# Nanobody variants against a Eubacteriales hydrolase

The nanobody covers a patch of helix and loop on a hydrolase from Eubacteriales: one face of a helix, the loop that follows it, and the edge of a second helix. Hydrophobic side chains lie among acidic ones across this surface. All structures and effects on binding here are computed, and none has been checked by experiment.

Target sequence: MDYKIIAVDFDGTLCFSDWPELGEPNTRLIQYLQAQQAAGNKIILWTCRAGDALSSALDWCVEQGLCFDAINDNLPEIVELYGNNSRKITCDIYIDDRNMLPEAVC

Starting nanobody sequence: QVQLVESGGGLVQAGGSLRLSCAASGFTFSDYNTAWFRRAPGKEREFVAAILAVEDYTFYTDSVKGRFTISRDHAKNTVSLQMNSLRPEDTAVYYCAAVLGFISPLHREFYGYWGQGTRVTVSA

This is the structural model for those sequences.
């Protein structure tokens, strides 16, 4: 792939929400992602939100000026490359407030 | 050369319906957020509805929710706006516009491609 794929969470990451309520935007992250898209990279929304809660998050993101290349799904070219669509998405970077790098386990 | 051409405008009585169409040449709608904006006499263009490149997700201004439906026909490379239960306040020139799929559909200043507009008049 000639571009990077970035998966980003919504609650606590893009929006400092108090689930299910929306909150303040993470403006620096939103601007970073917009710049990545302008550079040709792809953004996947990777969220546990579903149904009406997902629609509310998407509407909120559109209002913040952020659109996604896929929503809780692999990009079509990844599905074609592997011949399946795994539940875990393929990406180069995960951006999530809940993470631990493997080396931190020491 | 990119062109957007609107059609389907006209005169209709309140409560009636119209279907607007936007045909594109020089690009494929599937890679773009496509929106309808409208300009009423003496007012600025305002956002009406958009269909996003991602999953054909639709977004509407509050005043048209439940009455207007935006849709995309990938085979014909067209975007349509079905307008039902029309009201006199829907009277405006309606413009089709397109922007790359990662750019927000809400702000008219981000759009680089515009049609010439089609007039809709809703009589009381």

Numbering runs sequentially along each chain and follows no antibody scheme. In the starting model, the binder's CDR2 sets V54 against the target loop from F68 to I71, while binder Y57 and F59 lie along the target helix between S55 and E63. From CDR3, F102 reaches target Q37 and A38, and binder S104, P105 and L106 gather around target V62, E63 and G65. This design is the first incumbent, the running best on which each trial is built and against which it is judged.

## Trial 1: F102L/S104Q

F102L/S104Q is expected to hurt binding. In the incumbent, binder F102 rests against target Q37 and A38, and binder S104 against target G65. The variant cannot be placed reliably, so its contacts are unknown. Losing the aromatic ring or crowding G65 with a longer side chain could each be responsible. Neither mutation is kept.

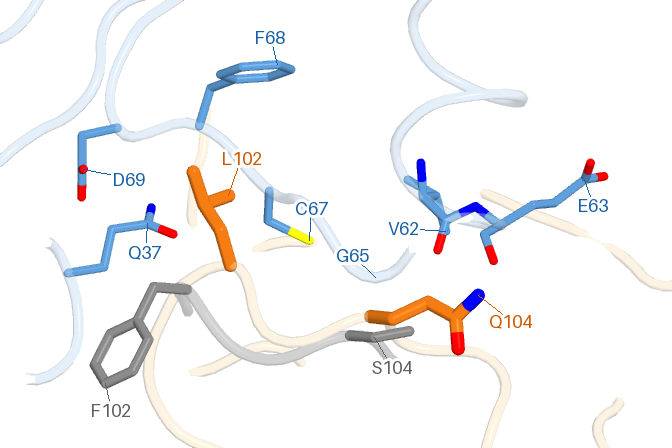
F102L/S104Q overlaid on the incumbent's pose near target Q37, G65 and C67, with old side chains gray, new ones orange and target residues blue. Here and below, any dashes link polar atoms that lie close in one sampled model; only those that persist from model to model count as bonds in the text.

## Trial 2: L52V

L52V is also expected to hurt. Binder L52 only grazes target V62 and C67, and the valine variant has no dependable placement. The shorter, branched side chain may fall short of this hydrophobic spot or alter the shape of CDR2, though so light a contact explains little. Leucine stays.

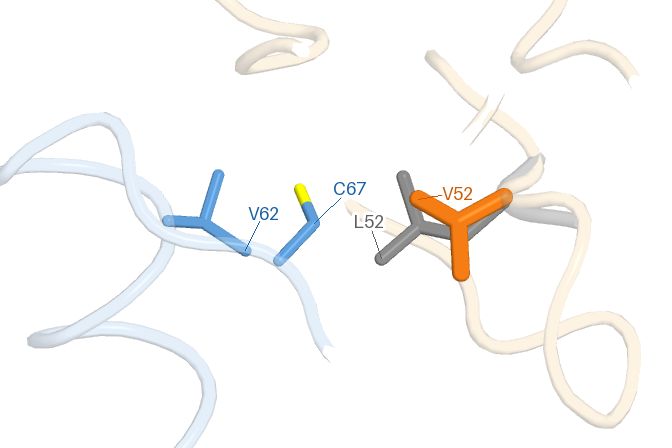
L52V superimposed on the incumbent's pose, beside target V62 and C67.

## Trial 3: L100P

L100P is expected to help greatly, and the variant becomes the incumbent. Neither leucine nor proline at this CDR3 position keeps a consistent contact with the target, and elsewhere binder V54 loses its contact with target D69. The contacts therefore do not explain the gain. Proline restricts backbone rotation, so one possibility is that it holds CDR3 in a shape suited to the target.

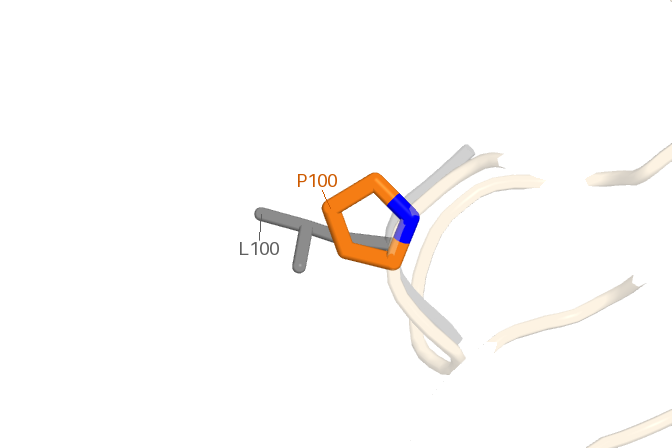
L100P, with no target residue near enough to be drawn.

## Trial 4: L106E

L106E is expected to hurt badly. Binder L106 in CDR3 lies against target V62 and E63, whereas the glutamate variant finds no clear binding position. The mutation would put a negative charge next to a nonpolar valine and another glutamate, so lost hydrophobic contact and repulsion are both plausible causes. The incumbent stands.

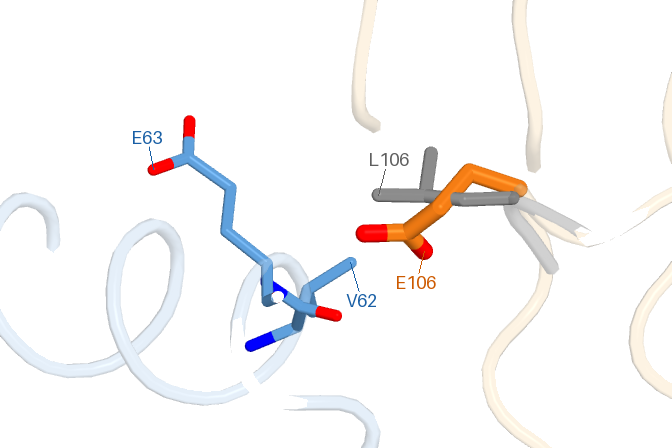
L106E laid over the incumbent's pose, with target V62 and E63.

## Trial 5: V54W/E55V

Together, V54W/E55V are expected to hurt severely. In the incumbent, binder V54 nestles against target F68, A70 and I71, while binder E55 touches target I71 and sits near the like-charged D73. No trustworthy complex emerges for the variant. Removing the charge looks reasonable, but tryptophan's bulk may outweigh any benefit. The two effects cannot be separated, and both mutations are dropped.

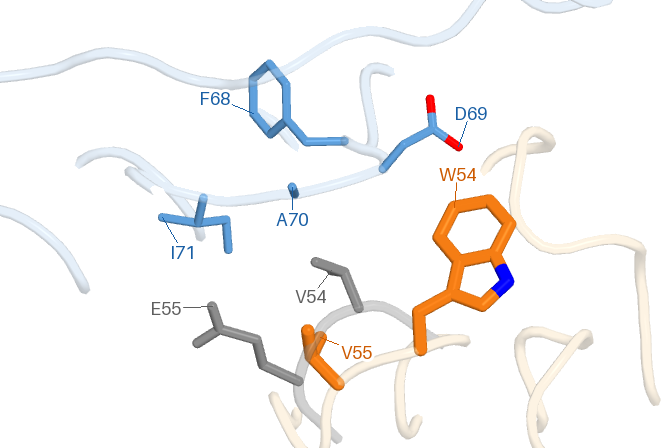
V54W/E55V overlaid on the incumbent's pose, along target F68, D69, A70 and I71.

## Trial 6: V54Y

On its own, V54Y is expected to hurt a great deal. The binder trades a compact side chain at target F68, A70 and I71 for a long aromatic one, and its placement becomes uncertain. With binder E55 unchanged, this suggests that extra bulk at position 54 is enough to disturb the fit against the loop. Valine remains.

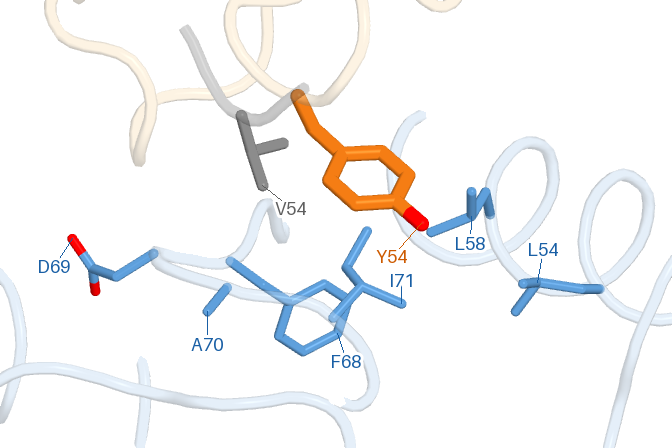
V54Y near target L54, L58 and the loop from F68 to I71.

## Trial 7: L106W

L106W is expected to hurt substantially and is set aside. Tryptophan keeps the binder hydrophobic where leucine meets target V62 and E63, yet the model cannot settle on a bound arrangement. Hydrophobicity alone seems insufficient here, perhaps because the double ring is too large to sit against the end of the helix.

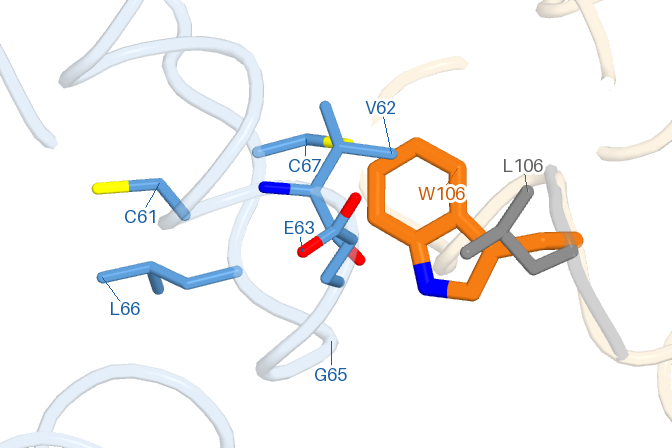
L106W superimposed on the incumbent's pose, near target V62, E63, G65 and C67.

## Trial 8: L52F

The mutation L52F is expected to hurt markedly. Binder L52 now just brushes target V62, and the phenylalanine variant gives no reliable contacts to compare. A light contact need not mean there is room to fill: a rigid ring could push the neighboring CDR2 residues out of place. The incumbent is unchanged.

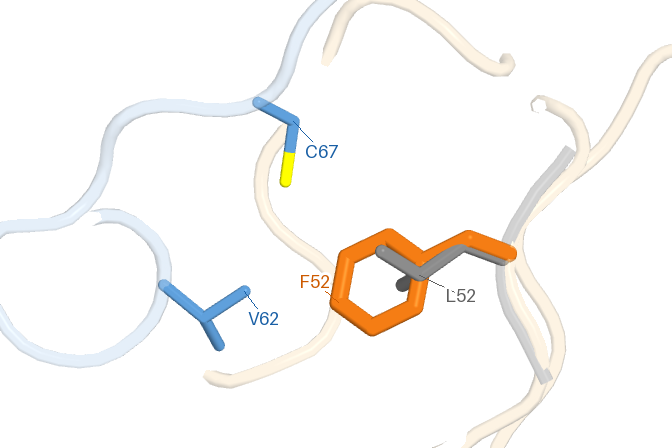
L52F laid over the incumbent's pose, next to target V62 and C67.

## Trial 9: L52H/F59Y

The pair L52H/F59Y is expected to hurt heavily. Binder L52 skims target V62, and binder F59 lies across target D59, V62 and E63. Where the variant sits is unclear. Both mutations bring polar groups toward V62, which may be costly if they are buried without hydrogen-bond partners. Neither can be blamed alone, and neither carries forward.

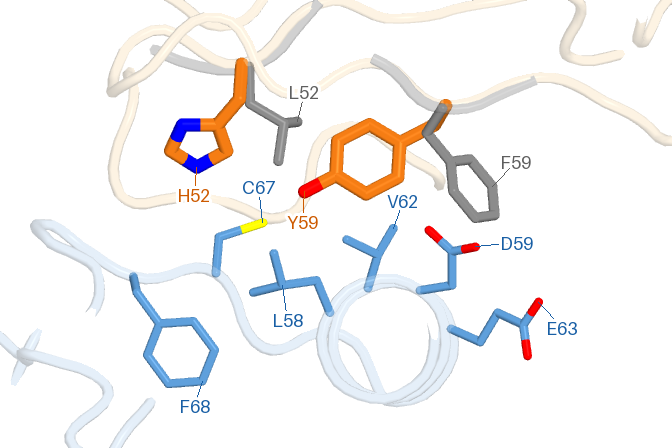
L52H/F59Y overlaid on the incumbent's pose, with target L58, D59, V62, E63 and C67.

## Trial 10: F102Y/H107F

F102Y/H107F is expected to help, and both mutations join L100P in the incumbent. Binder Y102 rests on target Q37, as F102 does just before the change. Binder H107 has no lasting contact, but F107 lies against target G65. Glycine leaves its backbone accessible, which may offer a flat surface for the phenyl ring. That new contact is a plausible source of the gain, although neither mutation is tested separately.

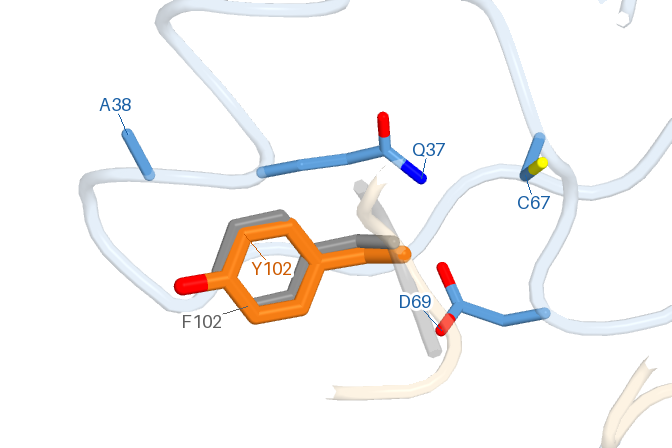
F102Y beside target Q37, A38, C67 and D69.

## Trial 11: L106P

L106P is expected to help and is carried forward. Binder L106 touches target V62 and E63, while P106 keeps only V62, so the gain does not appear to come from broader contact. Proline offers a compact nonpolar ring and, following binder P105, may stiffen this turn of CDR3. A preference for that shape would also fit the poor predictions for glutamate and tryptophan.

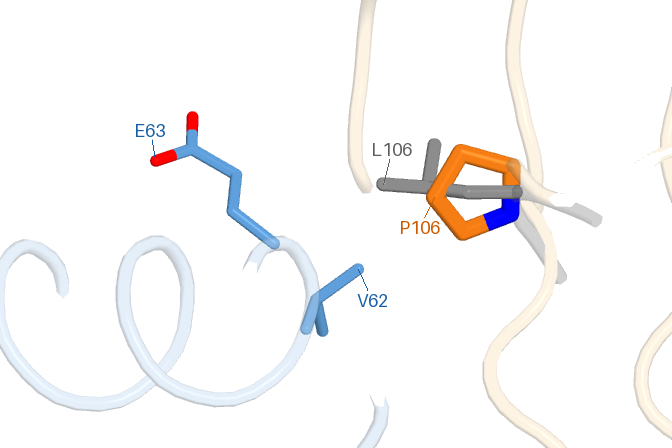
L106P with target V62 and E63.

## Trial 12: G101D/P106A

G101D/P106A is expected to hurt sharply. Binder G101 makes glancing contact with target C67, and binder P106 sits on target V62. The variant has no convincing docked position. Aspartate adds bulk and negative charge near an already acidic surface, while alanine gives up proline's backbone constraint. Either could unsettle CDR3, and both are discarded.

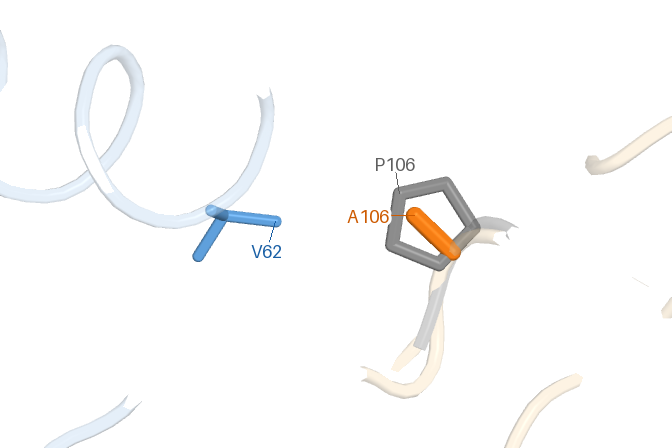
P106A superimposed on the incumbent's pose, beside target V62.

## Trial 13: V54G

V54G is expected to hurt greatly. In this incumbent, binder V54 contacts target F68, D69, A70 and I71. Glycine removes the side chain, and the complex is no longer predicted with confidence. Lost packing and a looser CDR2 are likely reasons. Taken with V54Y, this points to a site that prefers something about the size of valine, which is retained.

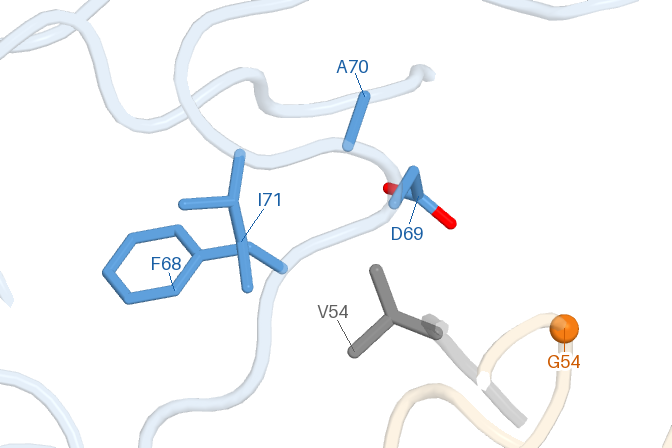
V54G laid over the incumbent's pose, along the target loop from F68 to I71.

## Trial 14: F107W

The aromatic swap F107W is expected to hurt badly. Binder F107 covers target G65, but with tryptophan the binder's position is unresolved. The larger ring system may be unable to lie in the same place without shifting CDR3. Phenylalanine stays, ranking above tryptophan despite their similar chemistry.

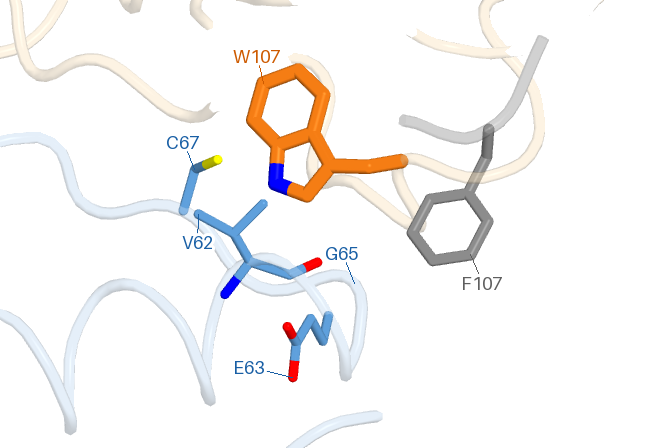
F107W overlaid on the incumbent's pose, near target V62, E63, G65 and C67.

## Trial 15: Y57V

Y57V is expected to hurt severely and is not adopted. Binder Y57 leans on target L58 and forms hydrogen bonds with target D59 and the backbone of target S55. The variant yields no dependable interface. Valine has neither tyrosine's reach nor its hydroxyl, so it probably gives up both polar and nonpolar contact with the helix.

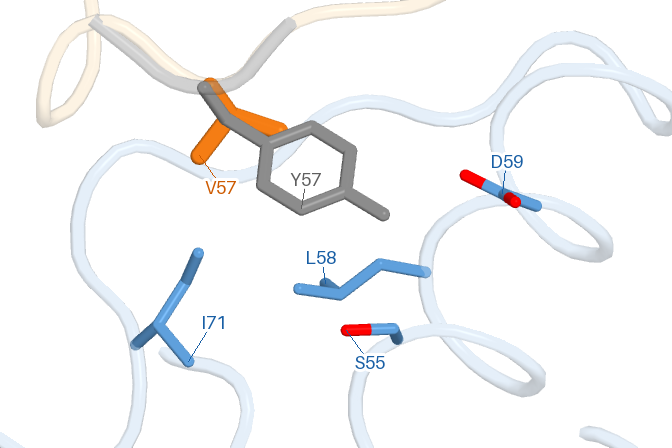
Y57V superimposed on the incumbent's pose, with target S55, L58, D59 and I71.

## Trial 16: F59S/Y102H

In combination, F59S/Y102H are expected to hurt a great deal. Binder F59 spans target D59, V62 and E63, and binder Y102 now meets both Q37 and A38 of the target. The variant's contacts cannot be established. Serine removes a broad hydrophobic face from one helix, and histidine offers the other a smaller, more polar ring. Either loss could matter, and the incumbent holds.

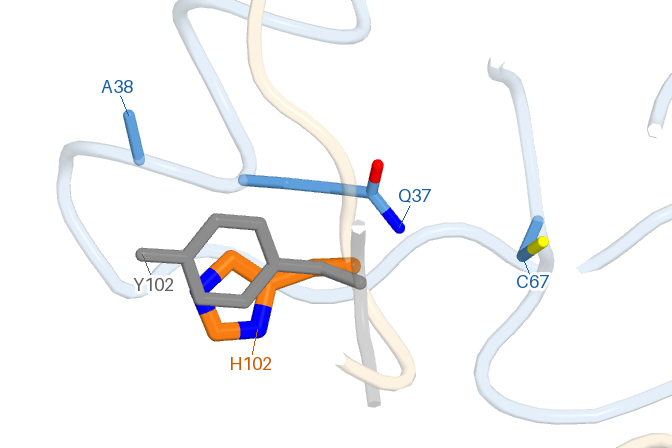
Y102H near target Q37, A38 and C67.

## Trial 17: V54W/E55Y

V54W/E55Y is expected to hurt substantially. Binder V54 lies along target F68, D69, A70 and I71. W54 keeps F68 and I71, reaches target L58 and C67, and forms a hydrogen bond to the F68 backbone, but leaves D69 and A70. Binder Y55 settles on target A70 and I71, removing the like-charge pairing of E55 with target D73. Meanwhile, binder L52 loses its contact with target C67.

These contacts look reasonable and do not readily explain so large a setback. Tryptophan may find room only by reseating CDR2 less favorably, though the tyrosine could also contribute. Neither mutation is kept.

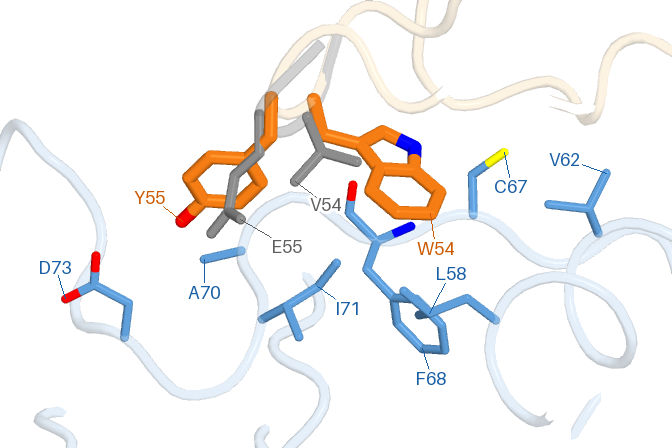
V54W/E55Y among target L58, C67, F68, A70, I71 and D73.

## The L100P/F102Y/L106P/H107F design

The best design of the series carries L100P/F102Y/L106P/H107F, all in CDR3. Together they are expected to help binding greatly relative to the start, and the interface is modeled with confidence.

Final nanobody sequence: QVQLVESGGGLVQAGGSLRLSCAASGFTFSDYNTAWFRRAPGKEREFVAAILAVEDYTFYTDSVKGRFTISRDHAKNTVSLQMNSLRPEDTAVYYCAAVPGYISPPFREFYGYWGQGTRVTVSA

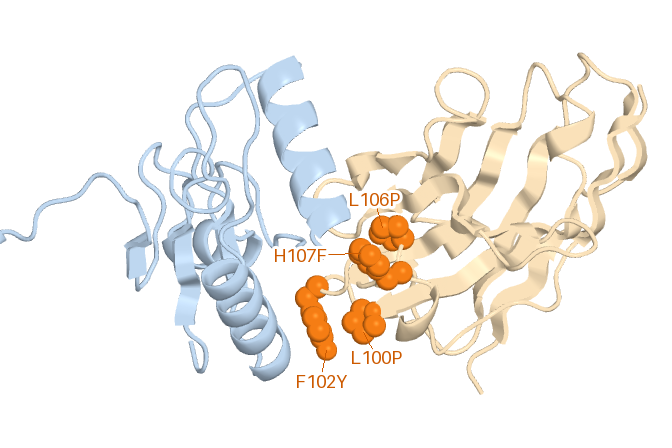
The whole final complex, with the target pale blue, the binder pale orange and the side chains of L100P/F102Y/L106P/H107F as orange spheres.

## What the predictions favor on this target

On the CDR2 side, the predictions favor a compact hydrophobic valine at binder position 54 against the target loop from F68 to I71, and leucine at 52 beside target C67. Tyrosine at 57 supplies both packing and hydrogen bonds at target S55, L58 and D59. Phenylalanine at 59 covers target D59, V62 and E63, though its replacements are tested only in pairs. Binder E55 remains close to target D73, and whether removing that charge alone would help is unresolved.

In CDR3, they favor prolines at 100 and 106, possibly for loop shape, with binder P105 and P106 resting on target V62. The small binder S104 hydrogen-bonds to the V62 backbone and touches target G65. Tyrosine at 102, against target Q37 and A38, and phenylalanine at 107, over G65, are favored as a pair.

The predictions argue against negative charge at binder position 106, against shrinking 52, 54 or 57, and against oversized rings at 52, 54, 106 or 107. Overall, they favor closely sized, mostly nonpolar side chains around target V62 and the adjoining loop, presented in part by a proline-rich CDR3.